# A nanobody against a bacterial heme peroxidase domain

Our target was a bacterial protein from the plant heme peroxidase family, possibly a single domain of a larger chain. The site was a patch of helices bordered by loops, and the binder was a 114-residue nanobody.

Target sequence: MMLDKAQLLGLTAPEMTVLVGGMRALGISSDNNGVFTETPGKLTNDFFVNLLDMNVEWKPSAKKVYEATDRSTGDKVRTATRVDLVFGSNSQLRALAEVYASDDGKEKFVNDFISAWNKVMNADLL

Starting nanobody: QVQLVESGGGLVQVGGSLRLSCVVSGSVTVIISMGWYRQAPGKRREMVADINLFGTIRYAGSVKGRFTISRDNAKKTSYLQMNNVKPEDTGVYYCRLQYREDYWGQGTQVTVSS

Backbone model:
């Protein structure tokens, strides 16, 4: 598993953040939880943008599953696990998520994802 | 610089087959996603198929079951196999690659004739 390998390598919080955000943006999750994009064929910062969406309220719905409800319409719009939501609630991780969610952060996110990905993948060659 | 070169376009009869190729050149350390878009006259460019670095494949509903995307990582090449083509498949087909930025090829014309 990519994330298991990243943990064994002792990756930093920013590196883990972009790997998780990138996996979710590209559609990799359990039961579609945390996939907050309509375009999983493109690496976008949608995970962070939608994680931090203040127009939704997160509520538990099943064992270890959370649902986002649009505050204005009452519609259920997204699902996530606690692992996904920690990026919006932990103070250090939220600060990183806010950087990557910004328009100026989109390019930084893609470049940081590439760096973290290459670090993990190149470790197998040592 | 990253460059994409499409090939394989041309004239094909309804119900026929055509295979498009897209070769990536330049310094690319990871291909985040690679795919095919098309634009018919008077229409917006639309996604046809893509494949991301995890191997997840997407197809537009209009081509699912008829088109197959694949890639050869060693050759940095993406293929679009177009089977059972229809008149609505006519258009310019563009290769797209996502690395640090989105890169596009110049396009290759596919014309489906009856």
């Amino acid at each position: 598993m990519m994330l298991d390998k990243a943990q064994l390598l002792g990756l930093t919080a920013p590196e883990m953040t972009v790997l998780v955000g990138g996996m979710r943006a590209l559609g990799i999750s359990s039961d579609n939880n945390g996939v907050f994009t309509e375009t999983p064929g493109k690496l976008t910062n949608d995970f962070f943008v939608n994680l931090l969406d203040m127009n939704v309220e997160w509520k538990p719905s099943a064992k270890k599953v959370y649902e986002a409800t649009d505050r204005s319409t009452g519609d259920k719009v997204r699902t996530a696990t606690r692992v996904d939501l920690v990026f919006g609630s932990n103070s250090q991780l939220r600060a990183l998520a806010e950087v990557y969610a910004s328009d100026d952060g989109k390019e930084k996110f893609v470049n940081d994802f590439i760096s973290a990905w290459n670090k993990v993948m190149n470790a197998d060659l040592l | 610089q990253v460059q994409l070169v499409e090939s394989g376009g041309g004239l094909v009869q309804v119900g026929g087959s055509l295979r498009l190729s897209c070769v990536v050149s330049g310094s690319v350390t990871v291909i985040i996603s690679m795919g095919w878009y098309r634009q018919a006259p008077g229409k917006r460019r639309e996604m046809v198929a893509d494949i991301n670095l995890f191997g997840t494949i997407r197809y537009a509903g209009s081509v699912k079951g008829r088109f197959t995307i694949s890639r050869d990582n060693a050759k940095k090449t993406s293929y679009l196999q177009m089977n059972n083509v229809k008149p609505e498949d006519t258009g310019v087909y563009y290769c797209r690659l996502q690395y640090r930025e989105d890169y596009w090829g110049q396009g290759t014309q596919v014309t489906v004739s009856s």

Every structure and outcome here came from computation, with nothing measured at the bench. Residues are numbered sequentially along each chain, not by an antibody scheme. A script chose the replacements, and each candidate was compared with the parent sequence, the best design up to that point.

## Contacts across the CDR loops

For Ile32→Trp/Asp50→Thr/Arg100→Met, the predicted binding outcome was a large loss. The binder's Ile32 had nestled against target Leu26, Leu43 and Ile114, Asp50 had grazed target Gly41, and Arg100 had hydrogen-bonded to target Asn111. The candidate had no reliable pose. Tryptophan may have crowded the site, and methionine could not replace arginine's polar end.

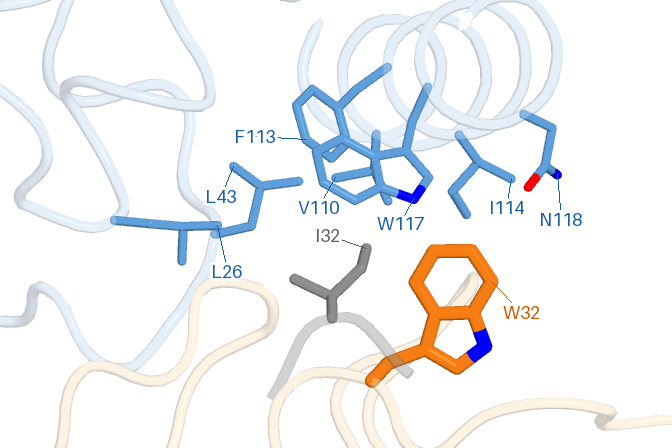
Ile32→Trp, laid onto the parent's pose near target Leu26, Leu43 and Ile114, with the old side chain gray, the new one orange and target residues blue. Throughout, dashed lines are the polar contacts of just the one model drawn; the description keeps to bonds found in a majority of the models.

Leu53→Phe/Arg58→Leu/Arg96→His appeared to impair modelled binding severely. The binder's Leu53 had touched target Leu26, Phe113 and Trp117, while Arg58 lay along target Thr39 to Gly41. Replacing Arg96 removed a positive charge beside target Lys42, but no credible complex emerged to show any benefit.

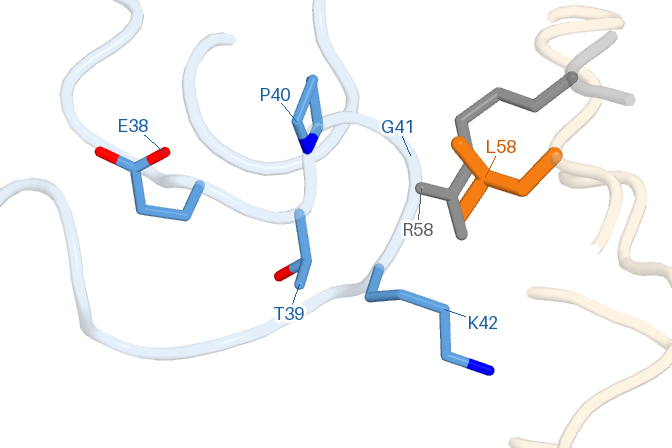
Arg58→Leu beside the target loop from Glu38 to Lys42.

The Asn52→Thr candidate was predicted to bind about as strongly as its parent. Asparagine had hydrogen-bonded to the backbone of target Leu26 and Pro40, whereas threonine simply rested against Leu26 and Gly41. The binder's Leu53 also lost touch with Leu26. Those hydrogen bonds seemed dispensable, but the parent stayed.

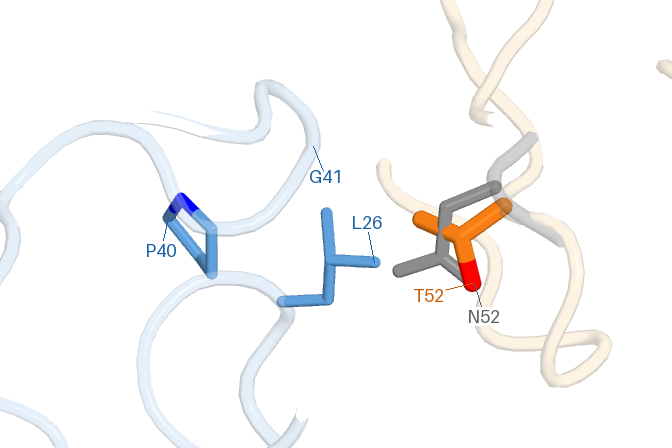
Asn52→Thr with target Leu26, Pro40 and Gly41.

With Leu53→Met/Arg58→Lys/Arg100→Tyr, the computed result was a steep loss. The first two replacements looked conservative, yet they altered contacts with target Phe113, Trp117 and Pro40, while the third removed the arginine that reached target Asn111. With no trustworthy pose, I could not apportion the blame.

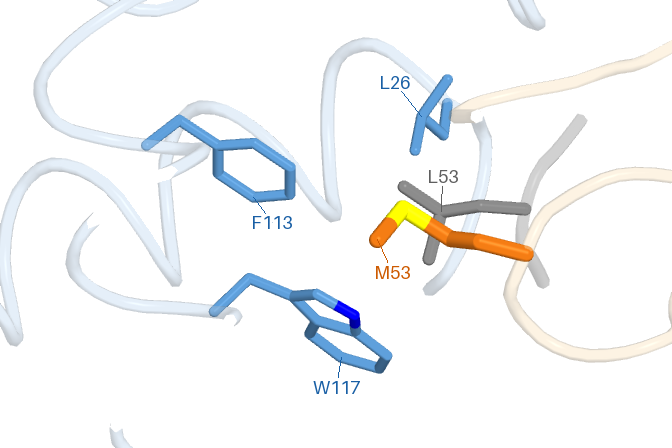
Leu53→Met near target Leu26, Phe113 and Trp117.

## CDR2 and its neighbors

Thr56→Lys appeared to improve predicted binding. Threonine had only brushed target Leu26 and Ile28. Lysine lay against target Gly27 and hydrogen-bonded to its backbone, so its longer reach probably put an underused position to work. This candidate became the parent sequence.

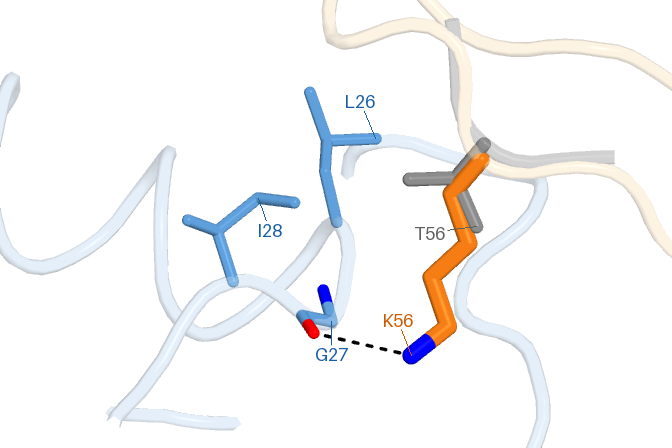
Thr56→Lys beside target Leu26, Gly27 and Ile28.

The Ile32→Thr/Leu53→Ile/Tyr99→Met candidate was expected to bind far more weakly, and its placement was uncertain. All three original residues had made nonpolar contacts, Ile32 and Tyr99 with target Ile114, and Leu53 with target Phe113 and Trp117. Added polarity, shifted branching or the missing ring could each have spoiled that fit.

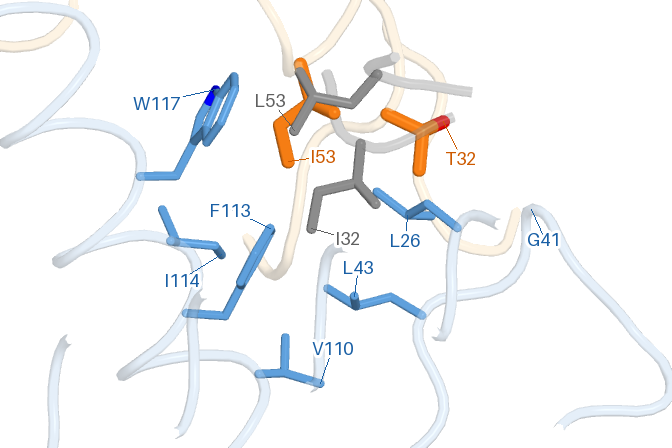
Leu53→Ile and Ile32→Thr near target Leu43, Phe113, Ile114 and Trp117.

For Asn52→Phe, the prediction was a heavy loss. Asparagine's bonds to the backbone of target Leu26 and Pro40 could no longer form, and no dependable pose remained. Since threonine had managed without those bonds, I inferred that the ring was too bulky for this spot.

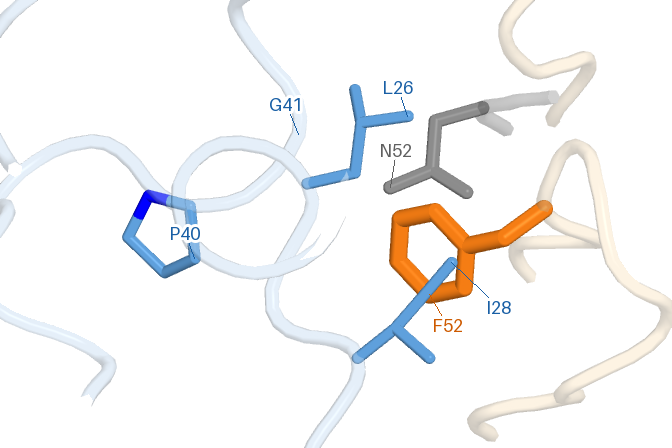
Asn52→Phe among target Leu26, Ile28, Pro40 and Gly41.

Asn52→Phe/Arg96→Thr/Tyr99→Val appeared to weaken modelled binding drastically, again without a settled pose. It shortened the side chains that had met target Lys42 and Ile114. Phe52 had been damaging alone, however, so we learned little about the other two replacements.

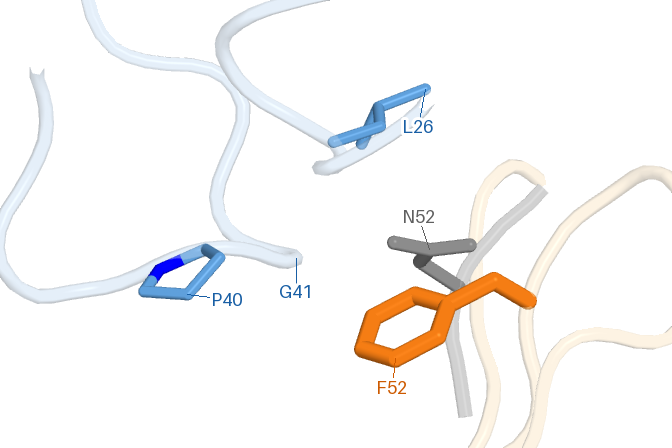
Asn52→Phe with target Leu26, Pro40 and Gly41.

## The helical face and the flanking loops

The Tyr99→Trp candidate was predicted to bind more weakly than its parent. Tyrosine had sat against target Ile114, but tryptophan only skimmed Ile114 and Val110. Elsewhere, the binder's Thr29 lost its hydrogen bond to target Asn118, Asn52 lost its bond to target Pro40, and Arg58 left target Gly41. The differently shaped ring may have nudged the whole binder.

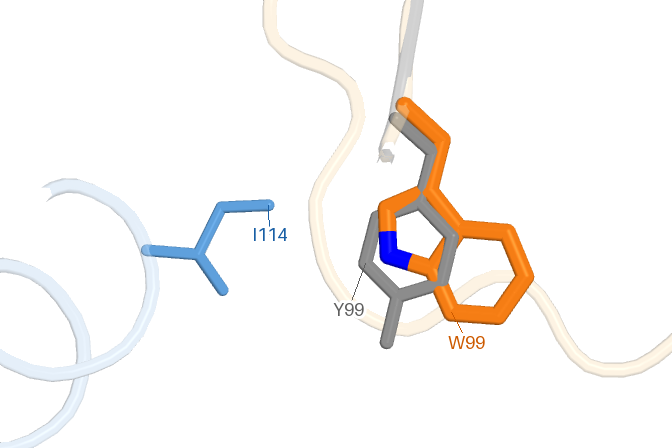
Tyr99→Trp next to target Ile114.

For Thr29→Asp/Asn52→Thr/Arg58→Tyr, the computed outcome was a gain. Asp29 kept the hydrogen bond to target Asn118, and Thr52 again traded backbone bonds for contact with target Leu26 and Gly41. Tyr58 covered target Pro40 and Gly41, as arginine had, and added a hydrogen bond to the Leu26 backbone. The binder's framework Tyr37 now met target Lys42, although Ile32 slipped off Leu26 and Lys56 lay less closely against target Gly27.

Tyr58 was a plausible contributor, because rings sit well on proline, but it was never tested alone. All three replacements entered the parent sequence.

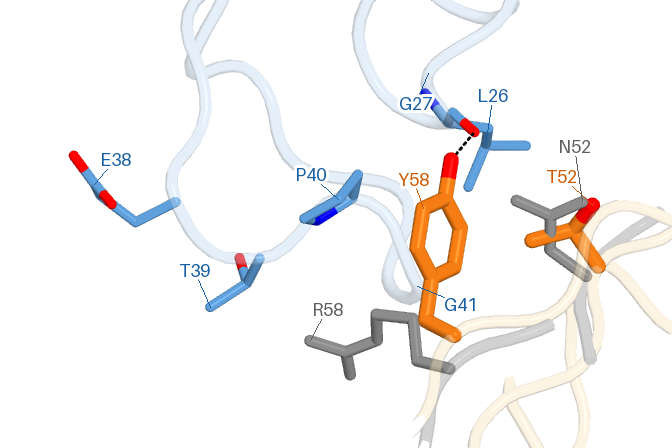
Arg58→Tyr and Asn52→Thr near target Leu26, Gly27, Pro40 and Gly41.

## Around the target's Trp117 and Ile114

Leu53→Tyr appeared to damage predicted binding badly. Leucine had fitted against target Phe113 and Trp117, while the tyrosine candidate found no convincing pose. Phenylalanine, methionine and isoleucine here had also featured in poorer candidates, though with other replacements, which suggested that leucine's particular shape mattered.

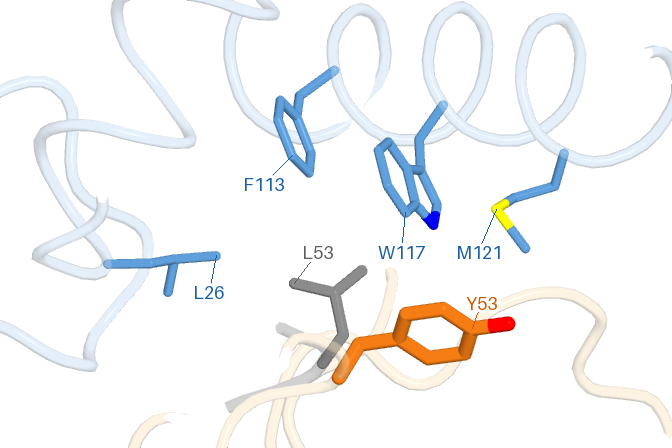
Leu53→Tyr near target Leu26, Phe113, Trp117 and Met121.

The Asp29→Leu/Val30→Pro/Arg96→Glu candidate was expected to bind much more weakly. Leucine's side chain could not hydrogen-bond to target Asn118, and proline may have distorted the loop where valine had touched target Ile114 and Trp117. Glutamate might have attracted target Lys42, but there was no reliable pose in which to check.

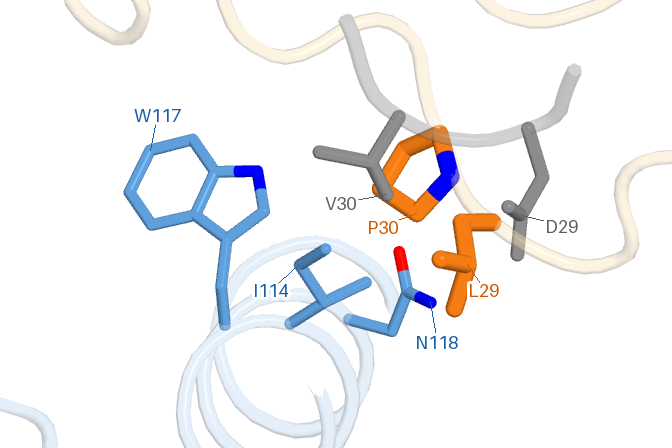
Val30→Pro and Asp29→Leu beside target Ile114, Trp117 and Asn118.

With Asp50→Gln/Tyr58→Phe/Tyr99→Met, the modelled outcome was a loss. Asp50 had rested on target Gly41, which glutamine merely grazed. Phe58 still covered target Pro40 and Gly41 and also touched Leu26 and Gly27, but lacked the hydroxyl that had bonded to Leu26. Met99 abandoned target Ile114 and scarcely reached Val110. The binder's Ile32 regained Leu26, while Asp29 lost its bond to target Asn118. Any of these weakened contacts could have contributed.

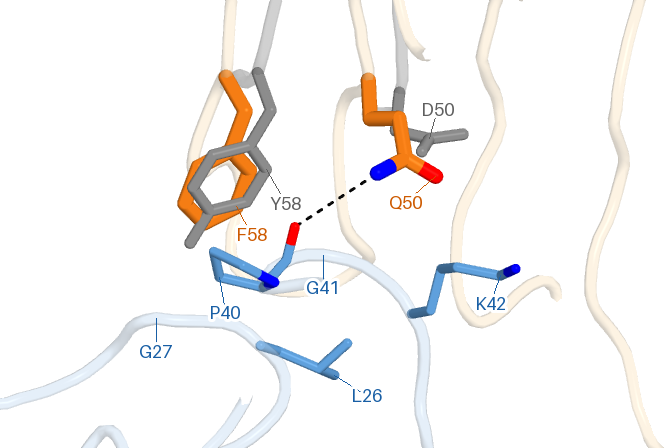
Tyr58→Phe and Asp50→Gln near target Leu26, Gly27, Pro40, Gly41 and Lys42.

Asp50→Asn/Arg96→Gly/Arg100→Glu appeared to reduce computed binding sharply, leaving the pose unresolved. It removed a charge beside target Gly41, deleted the side chain touching target Lys42, and reversed the charge facing target Asn111 and Ile114. Losing both arginines' long reach may have loosened CDR3.

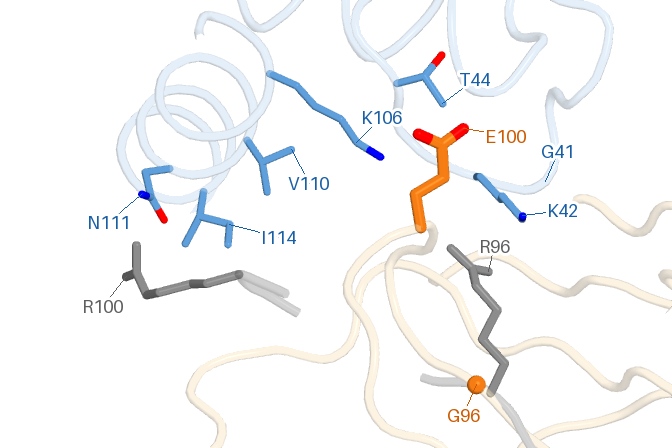
Arg100→Glu and Arg96→Gly, laid onto the parent's pose near target Lys42, Asn111 and Ile114.

The Val30→Phe/Leu53→Phe/Tyr99→Phe candidate was predicted to bind far more weakly and could not be placed with confidence. The original side chains had together covered target Phe113, Ile114 and Trp117. Phenylalanine suited that surface chemically, but the extra bulk at binder positions 30 and 53 may not have fitted.

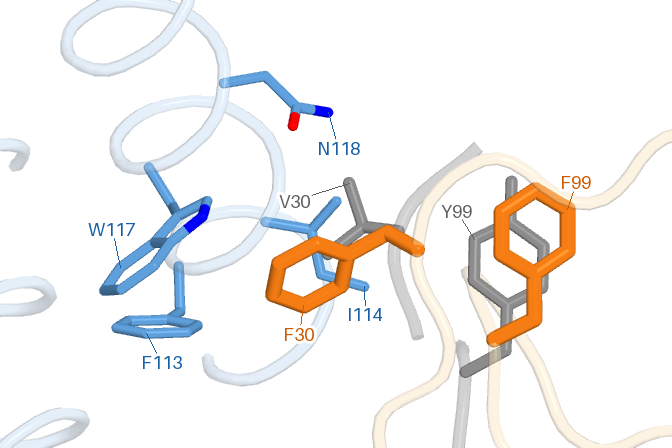
Val30→Phe and Tyr99→Phe near target Phe113, Ile114, Trp117 and Asn118.

## The hydrophobic patch and its rim

For Ile32→Pro/Phe54→Trp/Tyr58→Leu, the expected outcome was a large loss, with no credible pose. The binder's Phe54 had been surrounded by target Met23, Leu26, Ile28, Phe113 and Trp117, perhaps too snugly for tryptophan. Proline also replaced the isoleucine against target Leu43 and Ile114, and leucine gave up tyrosine's bond to Leu26.

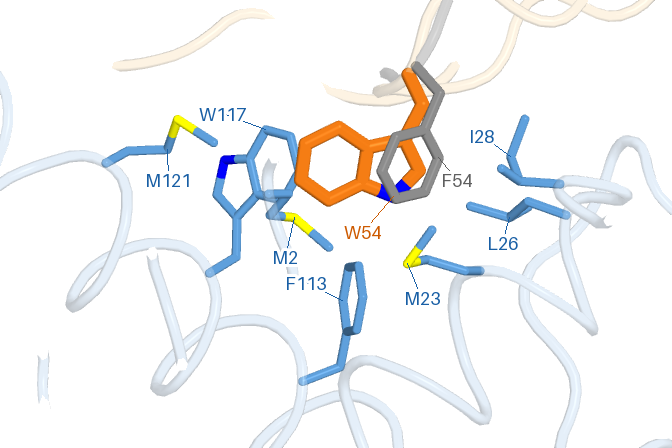
Phe54→Trp, laid onto the parent's pose among target Met23, Leu26, Ile28, Phe113 and Trp117.

Thr52→Asn/Lys56→Thr/Tyr58→Thr appeared to impair predicted binding greatly. Asn52 recovered its bonds to the backbone of target Leu26 and Pro40, and the binder's Ile32 touched Leu26 again. But Thr56 lost the bond to target Gly27, and Thr58 lost the bond to Leu26 and hardly reached Pro40. The shorter side chains at 56 and 58 probably cost more than asparagine could restore.

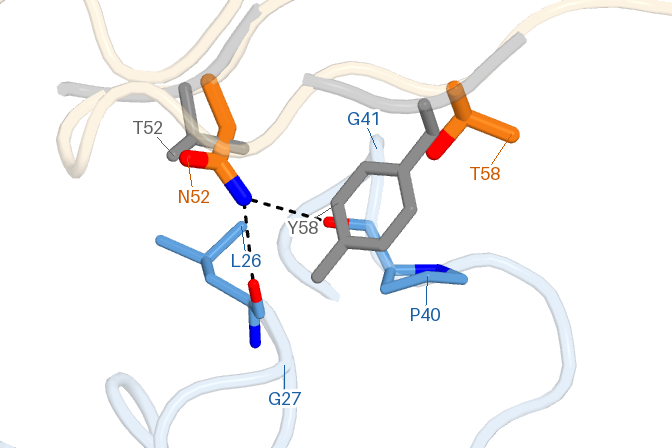
Thr52→Asn and Tyr58→Thr with target Leu26, Gly27, Pro40 and Gly41.

## What this target wants

The best design carried Thr29→Asp/Asn52→Thr/Thr56→Lys/Arg58→Tyr. It was predicted to bind far better than the starting nanobody, with a confidently modelled interface.

Final nanobody: QVQLVESGGGLVQVGGSLRLSCVVSGSVDVIISMGWYRQAPGKRREMVADITLFGKIYYAGSVKGRFTISRDNAKKTSYLQMNNVKPEDTGVYYCRLQYREDYWGQGTQVTVSS

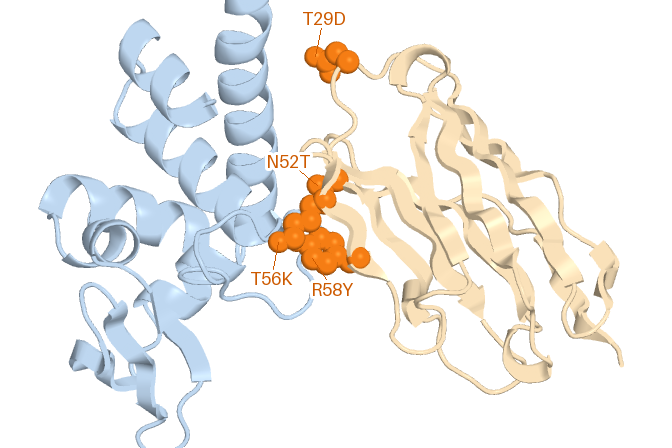
The final complex, with the target pale blue, the binder pale orange and the side chains that differ from the start as orange spheres.

The predictions favored keeping the binder's hydrophobic center: Val30, Ile32, Leu53, Phe54 and Tyr99, set against the target surface around Phe113, Ile114 and Trp117. Only positions 53 and 99 of these were tested singly, so the case for the others was less direct.

At the rim, they favored side chains long enough to hydrogen-bond to the target's backbone: Lys56 to Gly27 and, less certainly, Tyr58 to Leu26. Position 52 suited a small residue, either asparagine or threonine. The best design also kept hydrogen bonds from binder Asp29, Ser33, Gln98 and Arg100 to target Asn118, Gly41, Leu43 and Asn111, respectively.

The predictions disfavored phenylalanine at binder position 52, tyrosine at 53, tryptophan at 99, and shortening 56 and 58 together. Overall, they favored a closely fitted nonpolar center, with no added bulk, and long polar side chains at its edge.